The target is an OmpA family protein from Alteromonadales, possibly a single domain of it.

Target sequence: MNHLTETSSVLNFYPQAQAKVVGHTDSTGSALYNQNLSEHRAQAVVNKLIELGATPTQLEWKGEGESQPVADNNTAEGRAKNRRVEITIPSFQHQE

Starting nanobody (VHH), numbered sequentially along the chain: EVQLVESGGGLVQAGGSLRLSCVASGITLSNRLLAWYRQPPGNERDWVATILNDFTSYADSVKGRFTVSRDNAKNTLYLQMNSLEPEDTATYYCWDNESKIWGQGTLVTVSS

Predicted complex (target, then binder):
Amino acid sequence: MNHLTETSSVLNFYPQAQAKVVGHTDSTGSALYNQNLSEHRAQAVVNKLIELGATPTQLEWKGEGESQPVADNNTAEGRAKNRRVEITIPSFQHQE
Amino acid sequence: EVQLVESGGGLVQAGGSLRLSCVASGITLSNRLLAWYRQPPGNERDWVATILNDFTSYADSVKGRFTVSRDNAKNTLYLQMNSLEPEDTATYYCWDNESKIWGQGTLVTVSS
Repeated sequence: MNHLTETSSVLNFYPQAQAKVVGHTDSTGSALYNQNLSEHRAQAVVNKLIELGATPTQLEWKGEGESQPVADNNTAEGRAKNRRVEITIPSFQHQE
Repeated sequence: EVQLVESGGGLVQAGGSLRLSCVASGITLSNRLLAWYRQPPGNERDWVATILNDFTSYADSVKGRFTVSRDNAKNTLYLQMNSLEPEDTATYYCWDNESKIWGQGTLVTVSS
């Protein structure tokens, strides 16, 4: 919860920054189903950021379905870690 | 060419209702972050509502009175405005996040 509030605050402080919200799934189900699910997860996070005050013009989203695992899909714990949303704000050079 | 065209504005008495439409061409509105903004006379453009598929968000000043929706078959974004107040007087614009395109706007005037 505070992570999304902090993200929204950072975006407001740096008007030129862009946040990319990427959804992921585990390997359970078809690739098409997982693509749609990952997009829906990303969209939910985007909507929450907007509710917390993020400017819609600073947001992008994408679903990666099951294609980018970070843990073992053969275990329940690994699948839980793969069911995730990642938020990145590309770094930029700080002018002196 | 990508275009967004708003319609449905007009003069309405306080307490009344209007439904605004935003018809898109050159893009498909499905699976996009879309928004309504408004610009009151002499003021800056203010956010009103956002829709992203089945997720919606509203500015506090319009919650419970306005509803954003999308009809993918008609490639149209809607804003249902109920219980209108004079403070809702503004030019209303639709906006698409991916293309960064704004519509030309439709004027809503709410008389007391």

All structures and binding effects described here are computed, and none comes from an experiment.

The first variant, p.Leu52His/p.Asp54Leu, is a far poorer predicted binder than the starting design, which remains the template. In the template's CDR2, Leu52 rests against target Gln43, Val46 and Trp61, while Asp54 has no steady partner. The variant cannot be placed reliably on the target. A polar imidazole may suit this largely nonpolar patch badly, but the two replacements cannot be judged separately.

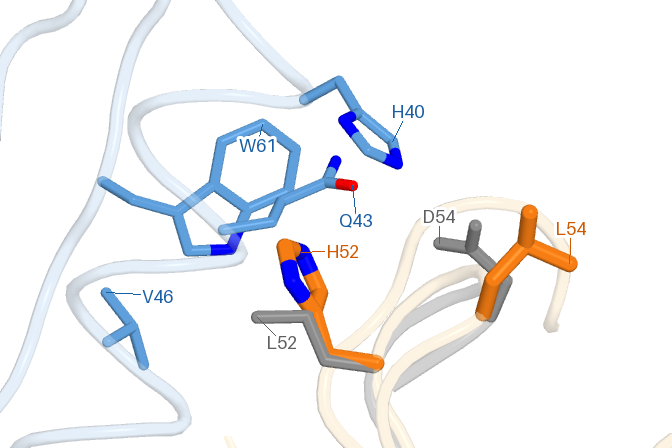
Replacements p.Leu52His/p.Asp54Leu laid onto the template's pose near target His40, Gln43, Val46 and Trp61, with old side chains gray, new ones orange and target residues blue. These views use one predicted model apiece and draw its polar contacts as dashes; a bond that most other predictions lack is treated as absent in the text.

With p.Asn31Arg/p.Leu52Ile, computed binding goes up, and this variant becomes the template. Asn31, in CDR1, hydrogen-bonds to target Gln43 and touches Trp61; the longer, positively charged arginine instead forms a salt bridge with target Glu39. Ile52 keeps the same neighbors as leucine. The charge pair is a plausible source of the gain, although the altered branching at position 52 may also contribute.

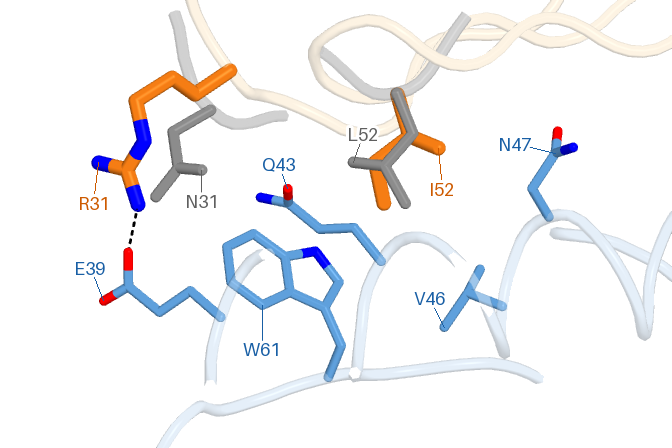
Replacements p.Asn31Arg/p.Leu52Ile with target Glu39, Gln43, Val46, Asn47 and Trp61.

The predicted effect of p.Ile52Leu/p.Ser57Thr is negative, so neither replacement is kept. Leucine meets the same target residues as isoleucine. In CDR2, Ser57 hydrogen-bonds to target Asn47 and lies against Glu51; threonine preserves both contacts and also reaches Ile50. Binder Tyr37 and Trp102 gain contact with target Thr57, while Asn97 in CDR3 loses its hydrogen bond to the backbone of target Pro56. The rearrangement suggests a shifted fit, which either replacement could cause.

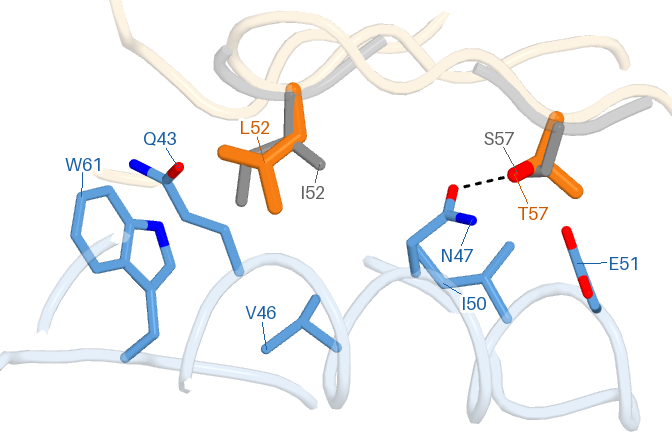
Replacements p.Ile52Leu/p.Ser57Thr with target Gln43, Val46, Asn47, Ile50, Glu51 and Trp61.

Variant p.Ser57Arg is much less likely to bind, by the model, and is discarded. Serine's proximity to target Glu51 might seem to invite a salt bridge, yet no dependable complex emerges with arginine. The long side chain probably cannot fit where serine sits close against the target helix.

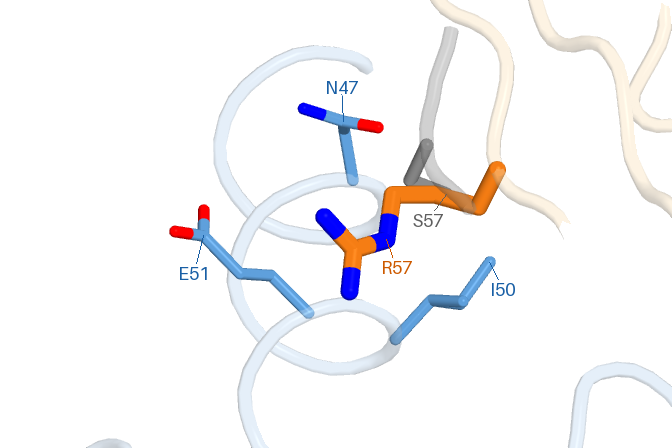
Replacement p.Ser57Arg with target Asn47, Ile50 and Glu51.

For p.Ile52Asn, computed binding goes down, and isoleucine stays. Asparagine hydrogen-bonds to both the side chain and backbone of target Gln43, but gives up Val46 and Trp61. The backbone of binder Arg31 also bonds to Gln43, and Tyr37 and Trp102 reach target Thr57, while Asn97 again loses its bond to target Pro56. The new hydrogen bonds apparently fail to repay the lost hydrophobic contact, perhaps because polar groups must shed water to form them.

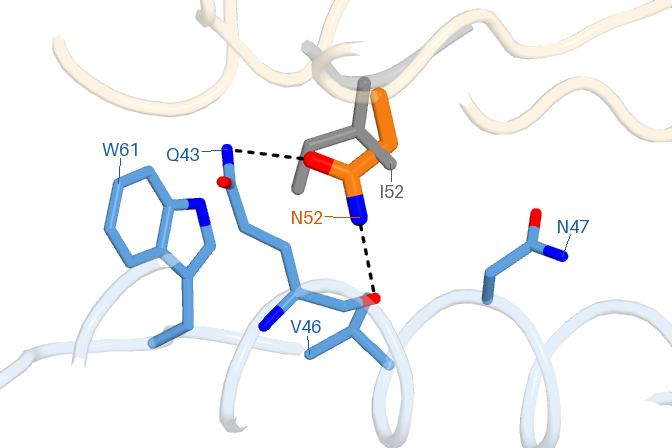
Replacement p.Ile52Asn with target Gln43, Val46, Asn47 and Trp61.

Variant p.Leu33Phe/p.Asn53Asp leaves predicted binding about level, and the template stands. Leu33, in CDR1, only grazes target Val46, Ile50, Pro56 and Leu59, whereas phenylalanine presses against all of them and Trp61. In CDR2, Asn53 hydrogen-bonds to target Gln43, but aspartate merely brushes Gln43 and His40. Binder Ile52 trades Trp61 for Asn47, Trp102 gains target Thr57, and the hydrogen bonds from Asp54 to target His40 and from Asn97 to target Pro56 disappear. Gains and losses may cancel, though neither replacement is tested alone.

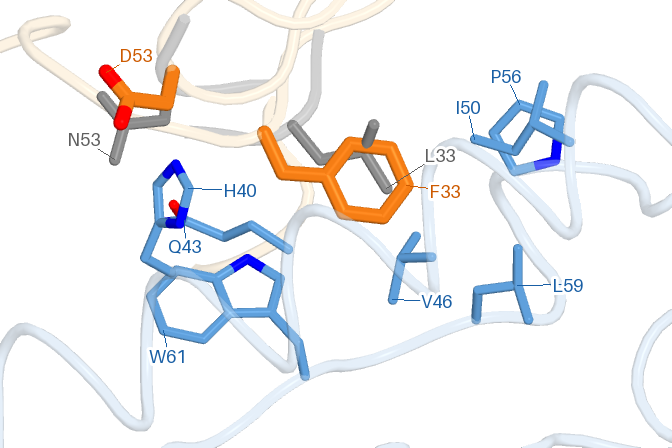
Replacements p.Leu33Phe/p.Asn53Asp with target His40, Gln43, Val46, Ile50, Pro56, Leu59 and Trp61.

The replacement p.Ser57Lys has a strongly negative predicted effect and is dropped. In place of serine's contacts with target Asn47 and Glu51, the model finds no trustworthy binding arrangement. Lysine is slimmer than arginine but also long and charged, and their shared result suggests that a nearby acidic residue cannot compensate for a lack of room.

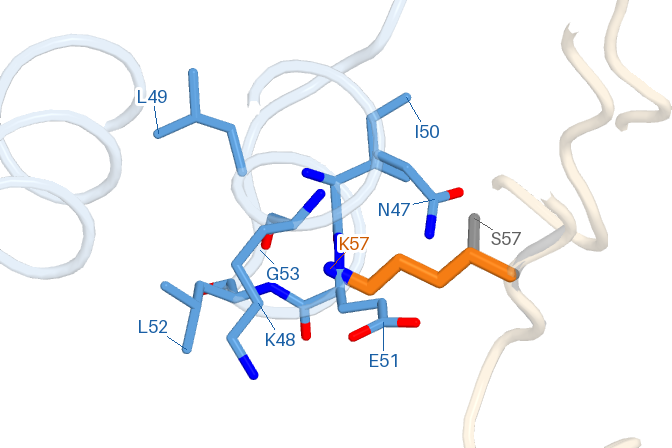
Replacement p.Ser57Lys laid onto the template's pose beside target residues Asn47 through Gly53.

Variant p.Ser57Ala is a better predicted binder and becomes the template. Removing the hydroxyl sacrifices the hydrogen bond to target Asn47, leaving a methyl group in light contact with Asn47, Ile50 and Glu51. Meanwhile, binder Thr50 gains contact with target Pro56. A smaller side chain may let the surrounding surfaces settle together, which would also fit the results with arginine and lysine.

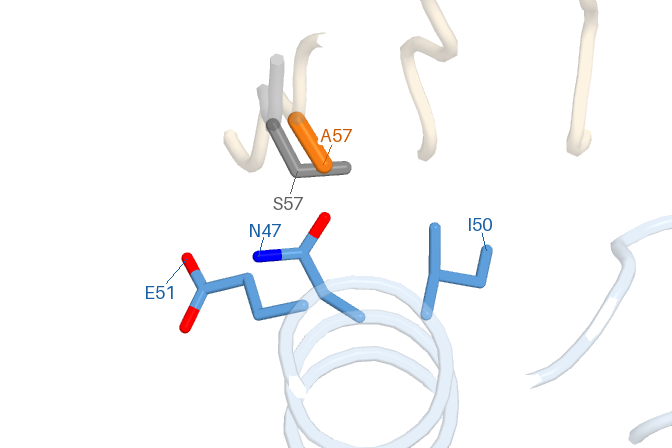
Replacement p.Ser57Ala with target Asn47, Ile50 and Glu51.

Computed binding goes down sharply with p.Leu33Gly, so leucine is retained. In this template Leu33 lies against target Ile50; without its side chain, the nanobody has no well-defined position on the target. Glycine may leave a cavity beside the hydrophobic patch or loosen CDR1. Phenylalanine, tolerated earlier in a paired replacement, would still supply nonpolar bulk.

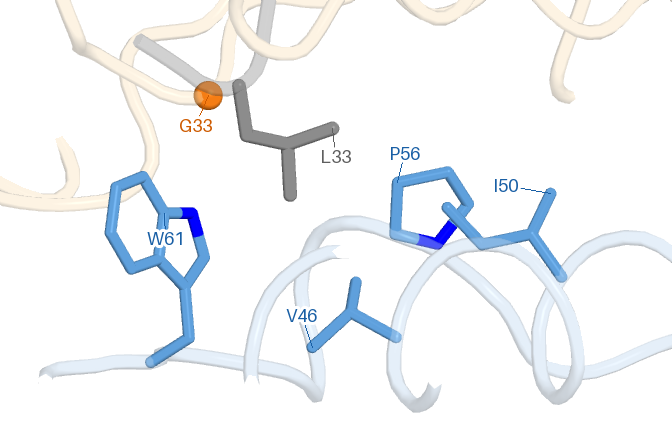
Replacement p.Leu33Gly with target Val46, Ile50, Pro56 and Trp61.

By the model, p.Ile52Met makes the nanobody far less likely to bind, and it is set aside. Ile52 nestles among target Gln43, Val46, Asn47 and Trp61, but methionine yields no credible complex. Both side chains are nonpolar, so shape is the likelier explanation: methionine is longer, unbranched and more flexible.

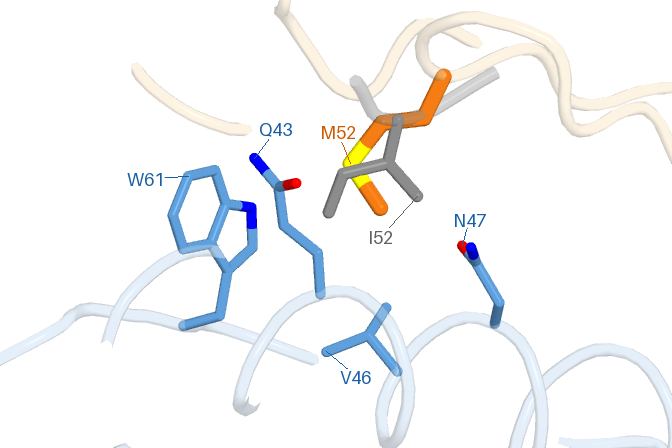
Replacement p.Ile52Met with target Gln43, Val46, Asn47 and Trp61.

Variant p.Phe55Tyr is a poorer predicted binder and is not adopted. Phe55, in CDR2, covers His40, Gln43, Ala44 and Asn47 on the target helix. Tyrosine keeps these contacts and adds a hydrogen bond to His40, while binder Trp102 gains target Thr57. However, binder Asp54 loses its own bond to His40, and the backbone of Thr56 loses its bond to target Asn47. Accommodating the hydroxyl seems to cost the neighboring residues more than it returns.

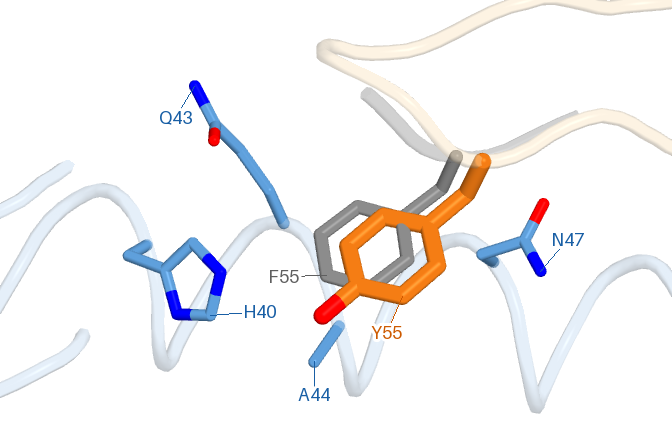
Replacement p.Phe55Tyr with target His40, Gln43, Ala44 and Asn47.

Restoring two starting residues through p.Arg31Asn/p.Ala57Ser has a negative predicted effect, and the template keeps arginine and alanine. Asn31 exchanges the salt bridge for hydrogen bonds to target Glu39 and Gln43. Ser57 recovers its bond to target Asn47, but the backbone of binder Thr56 loses that partner, and Thr50 leaves target Pro56. Since serine alone has already compared unfavorably with alanine, this result does not establish how much the salt bridge is worth.

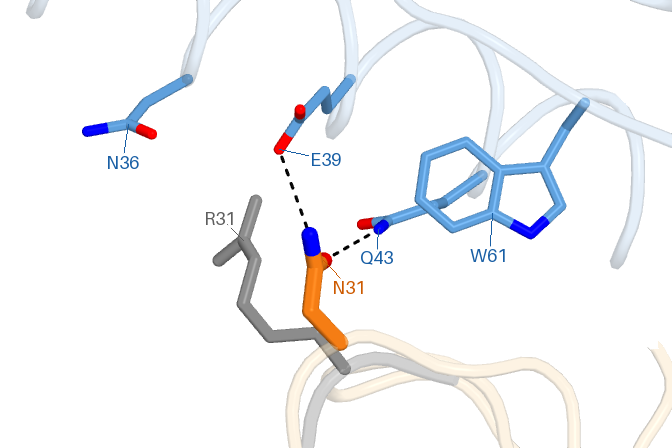
Replacement p.Arg31Asn with target Asn36, Glu39, Gln43 and Trp61.

With p.Ile52Tyr, the nanobody is a much poorer predicted binder, and the template is unchanged. Isoleucine's fit against target Gln43, Val46, Asn47 and Trp61 gives way to an uncertain placement of the whole binder. Although target Trp61 offers an aromatic neighbor, the phenol ring is probably too large for the space.

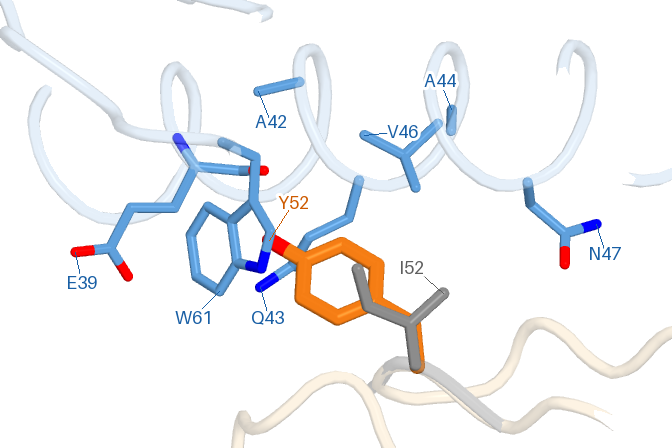
Replacement p.Ile52Tyr laid onto the template's pose near target Glu39, Ala42, Gln43, Ala44, Val46, Asn47 and Trp61.

Variant p.Asn53Gly is more likely to bind, by the model, and takes over as the template. Asn53 lies against target Gln43 and hydrogen-bonds to it, whereas glycine makes only faint contact. Binder Asp54 also loses its bond to target His40. These losses do not explain the gain. Glycine allows backbone angles that strain other residues, so it may ease the CDR2 turn, but this is conjecture.

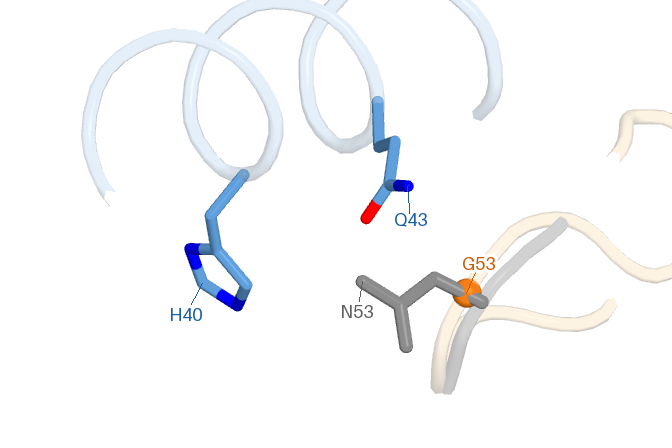
Replacement p.Asn53Gly with target His40 and Gln43.

For p.Arg31Tyr/p.Ile52Leu, the predicted effect is strongly negative, and both replacements are rejected. Arg31 holds target Glu39 by a salt bridge and Gln43 through its backbone, while Ile52 fills the adjacent patch; the variant has no reliable bound structure. Leucine is compatible with a modelled complex in earlier designs, which casts suspicion on the bulky, uncharged tyrosine, though the combination may be responsible.

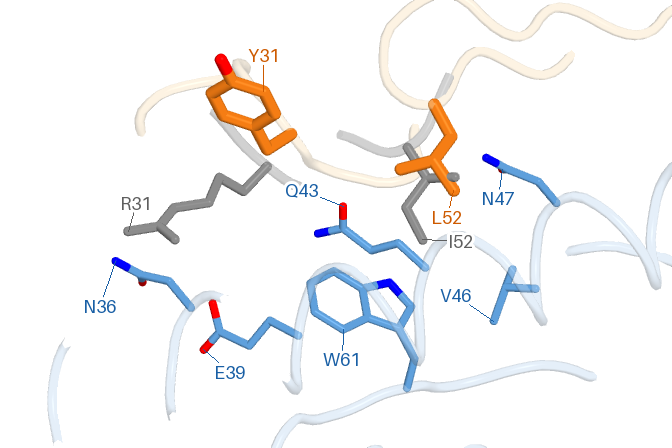
Replacements p.Arg31Tyr/p.Ile52Leu with target Asn36, Glu39, Gln43, Val46, Asn47 and Trp61.

Computed binding is essentially unchanged by p.Ile52Val, and the template keeps isoleucine. The shorter valine retains target Gln43 and Trp61 but loses Val46 and Asn47. Binder Leu33 picks up Val46, while the Arg31 backbone loses its bond to Gln43. Valine shares isoleucine's branching at the beta carbon, and this compact shape, helped by Leu33, may explain why it is tolerated.

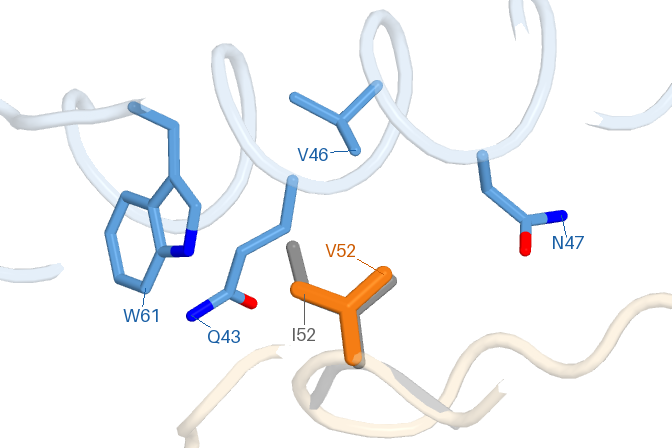
Replacement p.Ile52Val with target Gln43, Val46, Asn47 and Trp61.

The best design overall carries p.Asn31Arg/p.Leu52Ile/p.Asn53Gly/p.Ser57Ala. It is a far better predicted binder than the starting nanobody, and its interface is modelled with confidence.

Final sequence: EVQLVESGGGLVQAGGSLRLSCVASGITLSRRLLAWYRQPPGNERDWVATIIGDFTAYADSVKGRFTVSRDNAKNTLYLQMNSLEPEDTATYYCWDNESKIWGQGTLVTVSS

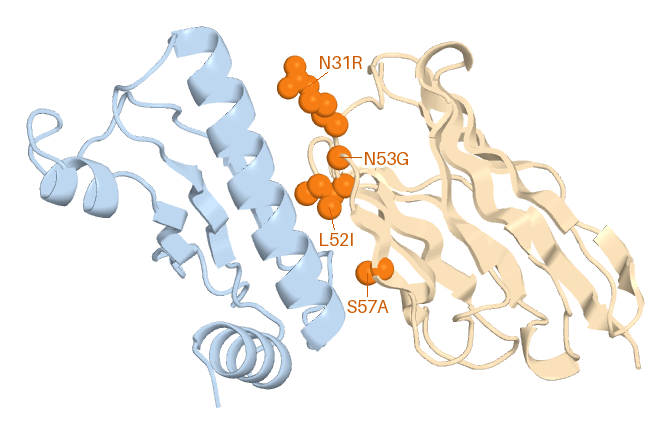
The whole final complex, with the target pale blue, the binder pale orange and the side chains that differ from the start as orange spheres.

On this target, the predictions favor a close fit along the helix from Glu39 to Glu51 and against neighboring Trp61. Binder position 52 does best with a compact, beta-branched hydrophobic residue, isoleucine or valine. Phenylalanine suits position 55, covering target His40, Gln43, Ala44 and Asn47, and position 33 appears to need nonpolar bulk. Small residues are preferred nearby: glycine at 53 and alanine at 57, beside the Thr56 backbone bond to target Asn47. Arginine at 31 pairs with target Glu39, although its benefit is never isolated.

Positions left unvaried complete the modelled interface. Binder Trp47 and Thr50 meet target Ile50 and Pro56, Trp95 covers target Pro56 and Thr57, and Trp102 also touches that threonine. In CDR3, Asn97 hydrogen-bonds to the backbone of target Leu59, and Lys100 forms a salt bridge with target Glu60.

The predictions disfavor long basic side chains at binder position 57, glycine at 33, tyrosine at 55, and methionine, tyrosine or asparagine at 52. They also caution against adding hydrogen bonds at the expense of fit, since replacements that add one can lower computed binding, while some that remove one raise it.